Mutations in an antibody Fv against a GFA family protein

The target is a GFA family protein from Alphaproteobacteria: MMPQQQEVYMSDDTVTTGSCLCGNVRYEVTGDPMFAAHCCCTDCQKASGADHITLAFYQETQVAITGELAEYSVTADSGNTNTRIFCPKCGSRLFGRNSAREGVIGVQVGTLDNPKNIKPAAVVYTRNRRDWDVLDENLAAFEGAPPPG

The starting Fv, numbered sequentially along each chain: VH: DVQLQESGPSLVKPSQTLSLTCSVTGDSIKNKLNSWIRKFPGNRLEYMGFVLGNFVIDYNPSLKSRISITRDTSKNQYYLDLNSVTTEDTATYYCANGPLKYWGQGTLVTVSA VL: DIVLTQSPATLSVTPGNSVSLSCRASQSVGDSLHWYQQKSHESPRLLIKYAKKLMSGIPSRFSGSGSGTDFTLSINSVETEDFGMYFCQQSFDYPYTFGGGTKLEIK

Backbone model:
């Protein structure tokens, strides 16, 4: 089931489905994410109403979306724009984009129907983690954003 | 249960590239920090850099463009390349996994003409 | 780079006595400060993460305290197996850095 030491693709790319609460927005993701992480930043907390969110990042070409979407964007002092994408009917937060990461879309893992193959590798913005929000201590932890590379 | 082992040359000539391999058993490297640390003569430790997945990389600015950390998840191995070495690069090199919880035994690399 | 200054450089102690090792950061690192032990011919071993959290399998005679810029590793009733090098390391900002170390040796 898991990729072995030599990545052997004997089967088709896995398709995983997701939706908003009301079903107005539906989507399909093909293949694995490039990266998945828990984010405890205060913007994610306020946008979701939860103590953290979990994002899986994909190439936009891996994600096929149907239904009406709404957006809310915040532009940082750097000029980069974070766009949070949600269902206008029920409010479910589904996706995110950052202008510094063209062609990449973040999927909020909580809207996937069966996310068994999503394995978060990190926790970011741990400086904003709520004391009661206990996350896997073995994950890589970053006080703020991961290094720019 | 998780074990790391460094391998590679023990002697490298100045101006050449130092290439080391970290072999990991007991857990997958795929979603873990894959780090390199070195210890100079005199017990000074330097965090050389890390990679996490295909997405997050950090290299110590002191090493600038000389360092490259890569990996092969099919072999459960990750690698250090350090270009243009000098005698100042003589050190014991360690690979480490996770948030520095598991360490290899270390390998001494001497840079000498 | 965040500089971590450890003192003293060498600490001689009779087994059974208690010691404290200091690590001072050049700027605040919050609680993102970790302690390692390295004995001769061994790899470093993580003792304490995030200033105060004792790792599983480490004896309870080890403890950590401090936040911000001033941190202390304490060993209550030093045992002969405790002699070796001790390093602090910060994970607050890049690049991550280590202190210069304290050698704990038998008096």
């Amino acid at each position: 089931m898991m990729p072995q030491q030599q990545e052997v693709y004997m089967s088709d790319d896995t398709v995983t489905t997701g939706s908003c609460l009301c079903g107005n927005v539906r989507y399909e993701v093909t293949g694995d994410p490039m990266f998945a992480a828990h984010c405890c930043c205060t913007d994610c907390q306020k946008a979701s109403g939860a103590d953290h969110i979990t994002l899986a990042f994909y190439q936009e070409t891996q994600v096929a979306i149907t239904g009406e979407l709404a957006e809310y964007s915040v532009t940082a002092d750097s000029g980069n724009t974070n766009t949070r994408i949600f269902c206008p009917k029920c409010g479910s937060r589904l996706f995110g984009r950052n202008s510094a990461r063209e062609g990449v879309i973040g999927v909020q893992v909580g809207t996937l129907d069966n996310p068994k193959n999503i394995k978060p590798a990190a926790v970011v913005y741990t400086r904003n983690r709520r004391d009661w929000d206990v996350l896997d201590e073995n994950l890589a932890a970053f006080e703020g954003a991961p290094p720019p590379g | 249960d998780v074990q790391l082992q460094e391998s590679g040359p023990s002697l490298v000539k100045p101006s050449q590239t130092l290439s080391l391999t970290c072999s990991v058993t007991g857990d997958s490297i795929k979603n873990k920090l894959n780090s390199w640390i070195r210890k100079f003569p005199g017990n000074r430790l330097e965090y050389m850099g890390f990679v996490l997945g295909n997405f997050v990389i950090d290299y110590n600015p002191s090493l600038k463009s000389r360092i490259s950390i890569t990996r092969d998840t099919s072999k459960n191995q990750y690698y250090l390349d350090l270009n243009s070495v000098t005698t100042e690069d003589t050190a014991t090199y360690y690979c480490a996994n996770g948030p520095l919880k598991y360490w290899g035994q270390g390998t001494l690399v001497t840079v000498s003409a | 780079d965040i500089v971590l200054t450890q003192s003293p450089a060498t600490l001689s102690v009779t087994p059974g006595n208690s010691v404290s090792l200091s690590c001072r950061a050049s700027q605040s690192v919050g609680d993102s400060l970790h302690w390692y032990q390295q004995k001769s011919h061994e790899s470093p071993r993580l003792l304490i993460k995030y200033a105060k959290k004792l790792m599983s399998g480490i004896p309870s005679r080890f403890s950590g305290s401090g936040s911000g810029t001033d941190f202390t590793l304490s060993i209550n009733s030093v045992e002969t197996e405790d002699f070796g090098m001790y390093f602090c390391q910060q994970s607050f900002d890049y690049p991550y850095t280590f202190g210069g170390g304290t050698k704990l040796e038998i008096k």

All structures and outcomes here come from prediction rather than measurement, so real binding may differ.

1. What does VH Gly53Ser / VL Tyr94Leu do to the starting design? Result: predicted affinity increases, and this mutant becomes the parent sequence. In CDR-L3, VL Leu94 keeps the tyrosine's contact with target Pro147 but gives up Phe142, Pro146 and a hydrogen bond to the Ala145 backbone. VH Ser53, in CDR-H2, grazes target Met34 and Phe35. The pose shifts, pairing VH Lys30 with target Asp32 in a salt bridge and the VH Phe55 backbone with target Gly149. This repositioning may outweigh the losses, though neither mutation can be credited alone.

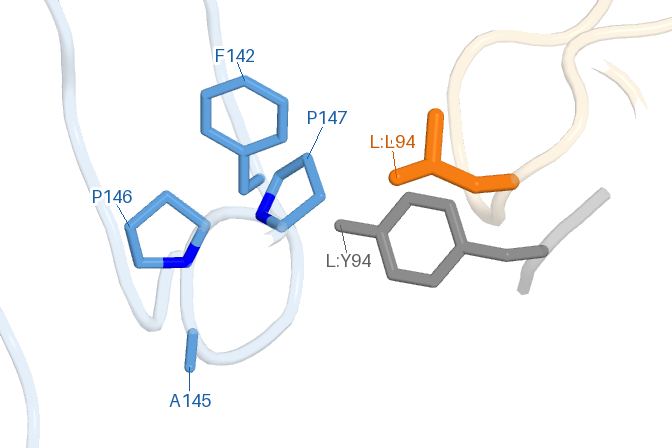
VL Tyr94Leu beside target Phe142, Ala145, Pro146 and Pro147, with the old side chain gray, the new one orange and target residues blue. Dashes in these pictures mark polar contacts in a single prediction; the text counts only contacts that most of the models share.

2. How does VH Leu52Ile / Pro99Arg compare with the parent sequence? Result: computed binding is about the same, so the parent stays. VH Ile52 still lies against target Phe35 and Phe142 but loses Ala121. In CDR-H3, Arg99 extends the proline's contact with target Asn138 to Leu139 and Ala140, hydrogen bonding to the Leu139 backbone. Gain and loss may cancel.

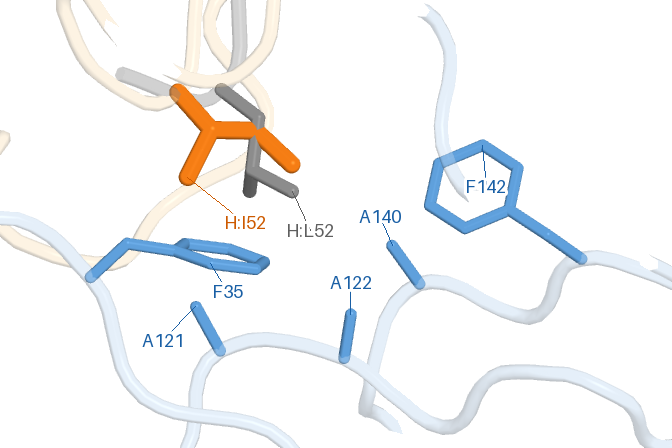
VH Leu52Ile near target Phe35, Ala121 and Phe142.

3. What follows from VH Phe50Met / VH Asn54Ser / VL Leu94Asp? Result: predicted affinity is far lower, and the complex cannot be modelled reliably. In the parent, VH Phe50 rests on target Phe142 and Pro147, VL Leu94 shares that proline, and VH Asn54 hardly reaches the target. Removing a ring and adding a charge at this nonpolar patch is a plausible cause.

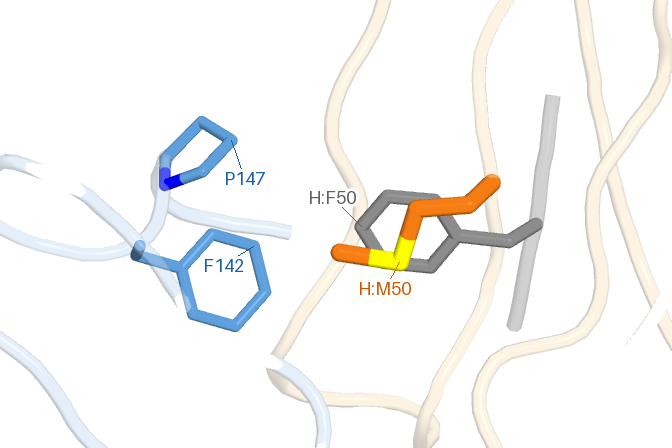
VH Phe50Met with target Phe142 and Pro147.

4. What is the effect of VH Leu33Ile / Leu52Tyr? Result: the modelled interaction gets much weaker, with no dependable placement of the Fv. The parent's VH Leu33, in CDR-H1, meets target Ala140, while Leu52 fits among target Phe35, Ala121 and Phe142. Tyrosine may be too large there, although the altered branching at VH 33 could also matter.

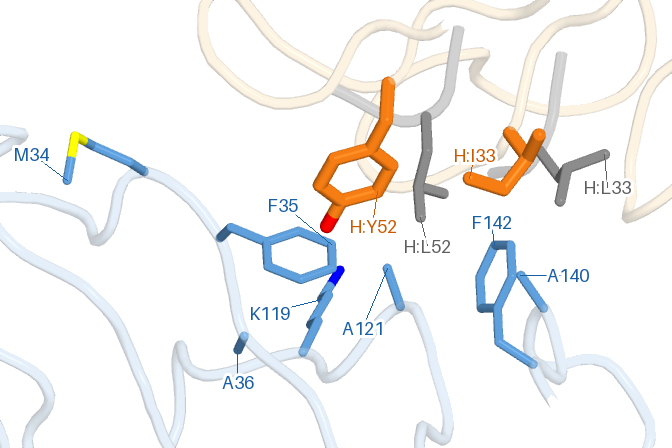
VH Leu33Ile / Leu52Tyr near target Phe35, Ala121, Ala140 and Phe142.

5. How does VH Phe50Tyr / VH Phe55Leu / VL Leu94Asn fare? Result: computed binding goes down. VH Tyr50 preserves the contacts with target Phe142 and Pro147. VH Leu55 keeps target Met34 but loses Met2 and the Gly149 hydrogen bond, and polar VL Asn94 only brushes target Pro147. Looser contact with the target's C-terminal tail may be the cost.

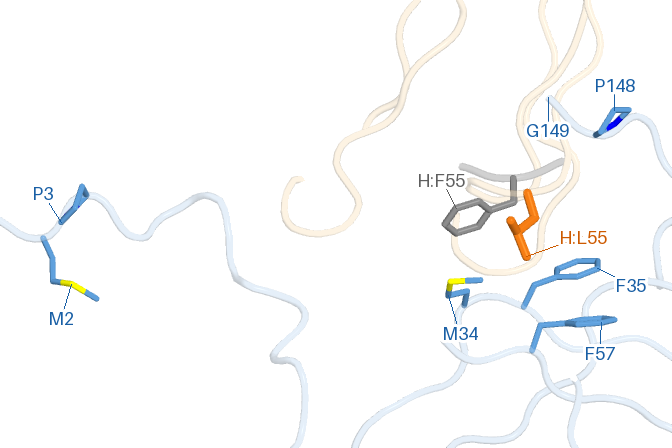
VH Phe55Leu near target Met2, Met34 and Gly149.

6. What happens with VH Val56Ile / VH Ile57Lys / VL Tyr96Phe? Result: predicted affinity decreases. VH Ile56 adds target Phe142 to the valine's contacts with Phe35, Pro146 and Pro147, and VH Lys57 still meets target Gly149. VL Phe96 loses a faint touch on target Ala141 and Phe142, and VL Lys49 stops packing against target Glu137. These small changes do not clearly explain the decline.

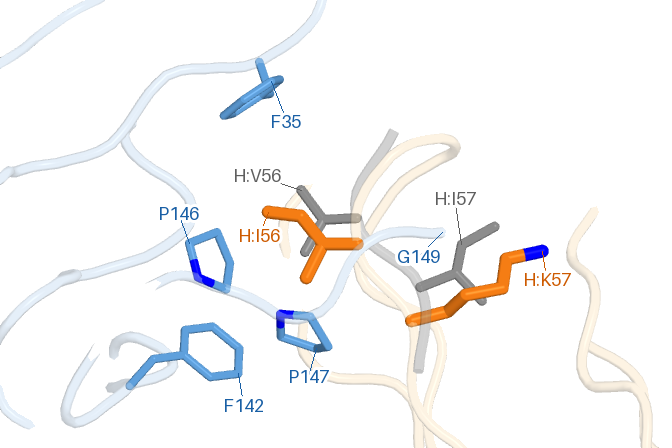
VH Val56Ile / Ile57Lys with target Phe35, Phe142, Pro146, Pro147 and Gly149.

7. Where does VH Leu33Glu / VH Leu52Asp / VL Lys53His lead? Result: computed binding goes down sharply, and the binding mode is uncertain. Acids replace leucines that faced nonpolar target Phe35, Ala121, Ala140 and Phe142, where shedding water would probably be costly. The mutant also removes the CDR-L2 lysine that forms a salt bridge with target Glu137.

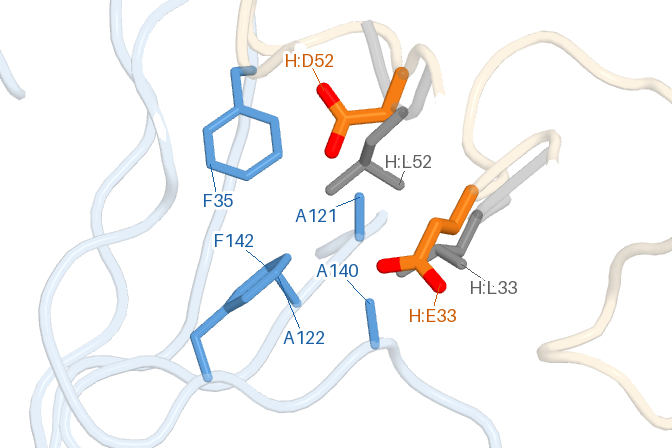
VH Leu33Glu / Leu52Asp, laid onto the parent's pose, near target Phe35, Ala121, Ala140 and Phe142.

8. What does VH Lys30Pro / VH Ile57Thr / VL Phe92Asp do? Result: predicted affinity falls steeply, and no trustworthy arrangement emerges. Proline cannot make the VH Lys30 salt bridge to target Asp32, and threonine offers target Gly149 less nonpolar surface. VL Asp92 brings a like charge to where a ring lay against target Glu143. Any of these could contribute.

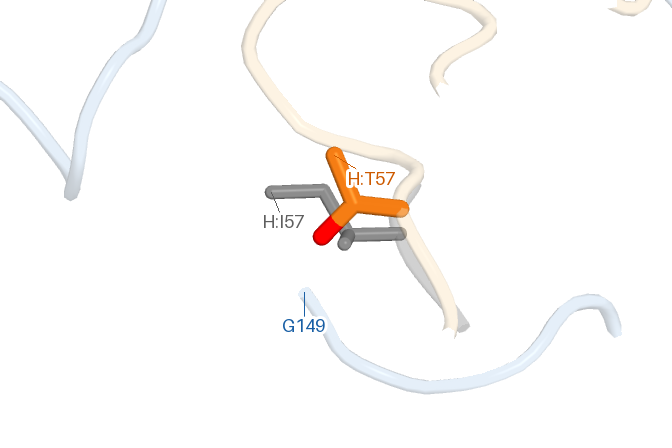
VH Ile57Thr beside target Gly149.

9. How does the interface respond to VH Phe55Tyr / VL Leu94Phe? Result: the modelled interaction gets weaker. VH Tyr55 retains target Met34 and the Gly149 hydrogen bond but loses Met2. VL Phe94 no longer holds target Pro147, and VH Ile57 slips off target Gly149. A ring may fit less well than leucine at VL 94.

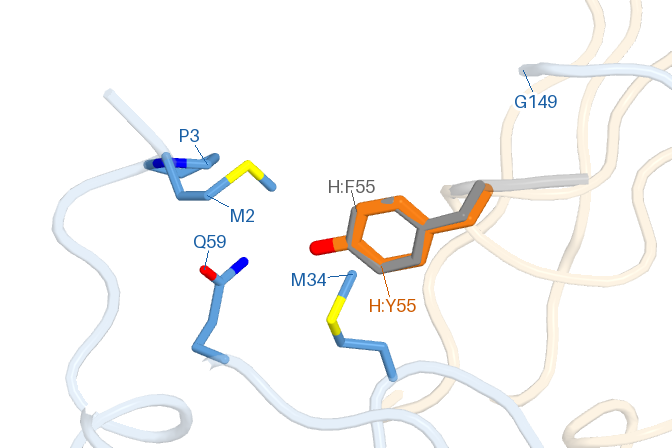
VH Phe55Tyr near target Met2, Met34 and Gly149.

10. What comes of VH Phe55Leu / VH Val56Trp / VL Ser91Arg? Result: predicted affinity is much lower. VH Trp56 reaches target Ala37 and Val124 but leaves Pro147, while VH Leu55 gains target Phe35 and loses the Gly149 hydrogen bond. VL Arg91, like the serine, scarcely meets target Ala141. Elsewhere, VH Asn31, Leu52 and Ile57 lose contacts, suggesting that the bulky tryptophan displaces its neighbors.

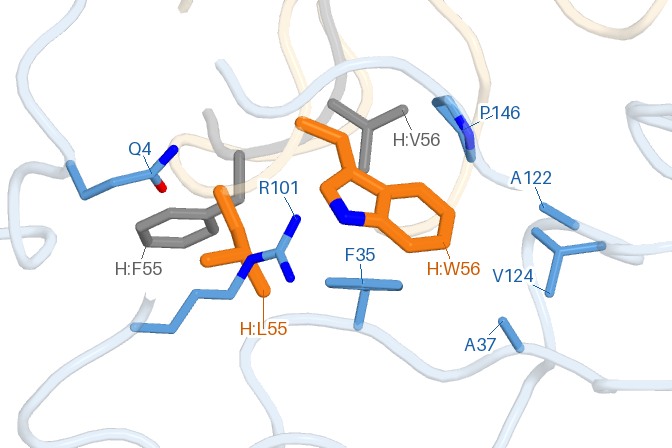
VH Phe55Leu / Val56Trp near target Phe35, Ala37, Val124 and Pro146.

11. What is the outcome of VH Leu33Met / Asn54Ile / Phe55Leu? Result: computed binding goes up, making this the new parent sequence. Flexible VH Met33 reaches target Phe142 as well as Ala140. VH Ile54 settles against target Glu7 and Met34, where asparagine only skimmed Gln5 and Gly149. VH Leu55 trades target Met2 for Phe57, keeping Met34 and the Gly149 hydrogen bond. Broader nonpolar packing may outweigh the lost salt bridge between VL Lys49 and target Glu137. VH Leu55 also appears in mutants 5 and 10, so its value probably depends on the accompanying mutations.

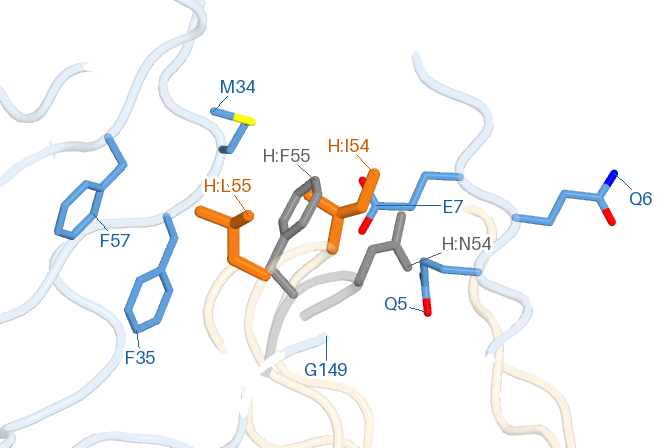
VH Asn54Ile / Phe55Leu near target Glu7, Met34, Phe57 and Gly149.

12. How does VH Asn31Tyr / VL Asp31Lys compare with this parent? Result: predicted affinity is essentially unchanged, and the parent is kept. VH Tyr31 retains target Ala121 and adds Lys119, without evident net benefit. Neither residue at VL 31, in CDR-L1, makes a lasting contact.

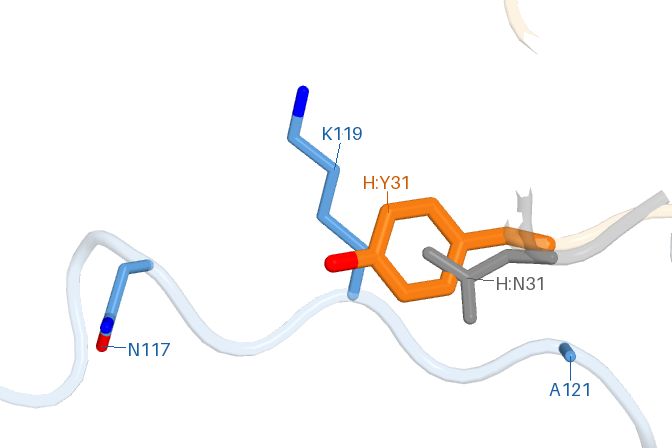
VH Asn31Tyr near target Lys119 and Ala121.

13. What happens with VH Ile57Pro / VL Ser91Gln / VL Phe92Asn? Result: the modelled interaction gets far weaker. VH Pro57 leaves target Gly149, VH Leu55 loses target Phe57 and the Gly149 hydrogen bond, and VH Val56 loses target Phe35. Proline, rigid and lacking a backbone NH, may disturb this stretch of CDR-H2. VL Asn92 largely gives up the ring's contact with target Glu143, while VL Gln91 remains marginal at target Ala141.

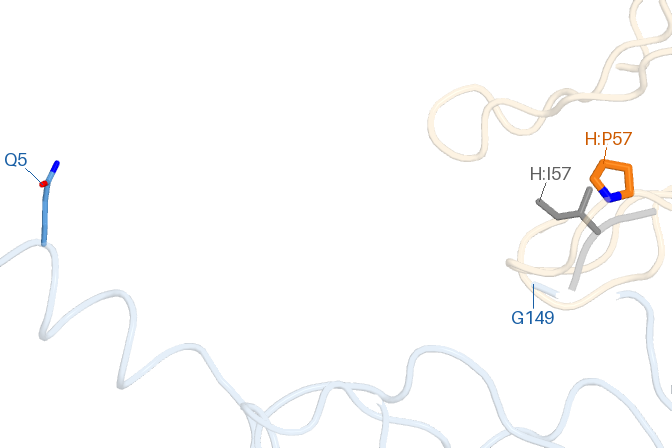
VH Ile57Pro near target Gln5 and Gly149.

14. What is the effect of VL Asp31Lys / Phe92Tyr? Result: computed binding holds about level, leaving the parent in place. VL Tyr92 lies against target Glu143 as phenylalanine does, suggesting that either ring serves. VL Lys31 again finds no stable partner.

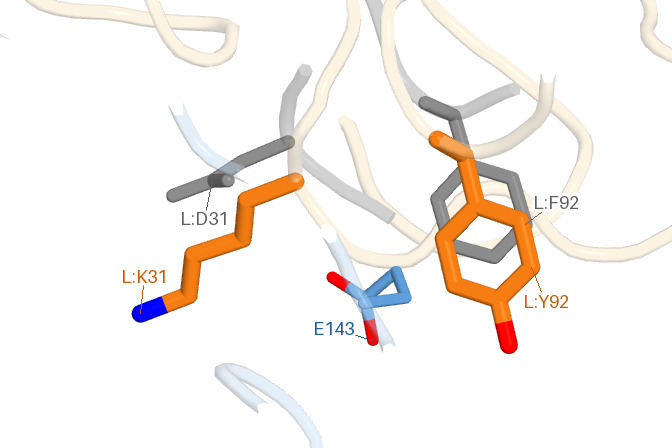
VL Asp31Lys / Phe92Tyr near target Glu143.

15. How does VH Asn31Tyr / Leu100Met fare? Result: predicted affinity is higher, and both mutations pass into the parent sequence. VH Tyr31 contacts target Lys119 instead of Ala121, and VH Leu52 loses target Phe142. Neither residue at VH 100, in CDR-H3, steadily touches the target. Since mutant 12 also carries VH Tyr31, the methionine may help indirectly, but the contacts leave the gain unexplained.

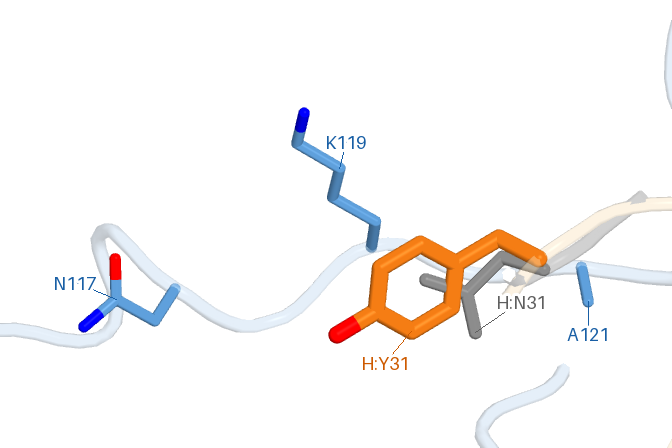
VH Asn31Tyr with target Asn117, Lys119 and Ala121.

16. What does VH Ser53Thr / VL Tyr96His do? Result: predicted affinity decreases greatly, so the parent stands. VH Thr53 still meets target Phe35, but VH Ile54 loses target Met34 and a backbone hydrogen bond with Glu7, and VH Leu55 loses target Phe57. The extra methyl group may crowd the loop. VL His96 also loses the tyrosine's light contact with target Ala141 and Phe142.

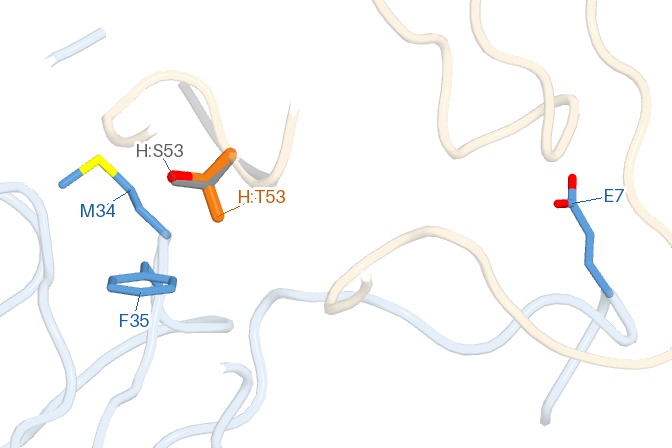
VH Ser53Thr near target Glu7, Met34 and Phe35.

The best design is mutant 15, with far higher predicted affinity than the start and a confidently modelled interface. It carries VH Asn31Tyr / Leu33Met / Gly53Ser / Asn54Ile / Phe55Leu / Leu100Met and VL Tyr94Leu.

Its sequence is: VH: DVQLQESGPSLVKPSQTLSLTCSVTGDSIKYKMNSWIRKFPGNRLEYMGFVLSILVIDYNPSLKSRISITRDTSKNQYYLDLNSVTTEDTATYYCANGPMKYWGQGTLVTVSA VL: DIVLTQSPATLSVTPGNSVSLSCRASQSVGDSLHWYQQKSHESPRLLIKYAKKLMSGIPSRFSGSGSGTDFTLSINSVETEDFGMYFCQQSFDLPYTFGGGTKLEIK

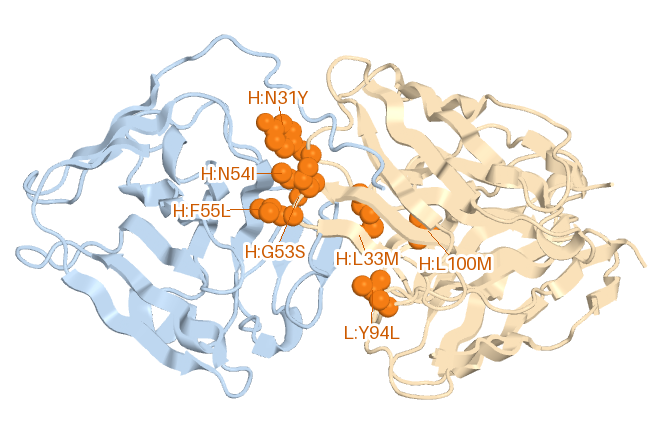
The whole final complex, with the target pale blue, the Fv pale orange and side chains that differ from the start as orange spheres.

The predictions favor nonpolar coverage of target Met34, Phe35, Phe57, Phe142 and Pro147, chiefly by CDR-H2. That means a ring at VH 50, a small serine at VH 53, and moderately sized aliphatic residues at VH 52 and 54 to 57, whose backbone also hydrogen bonds to the target's tail. VH Met33 and VL Leu94 extend this surface, and a ring at VL 92 suits target Glu143. At the edges, VH Lys30, VH Arg71 and VL Lys53 pair with target Asp32, Glu7 and Glu137, respectively.

Though every mutation is tested in combination, the predictions argue against acids at VH 33, VH 52, VL 92 or VL 94, large rings at VH 52 or 56, threonine at VH 53, proline at VH 30 or 57, and replacing VL Tyr96.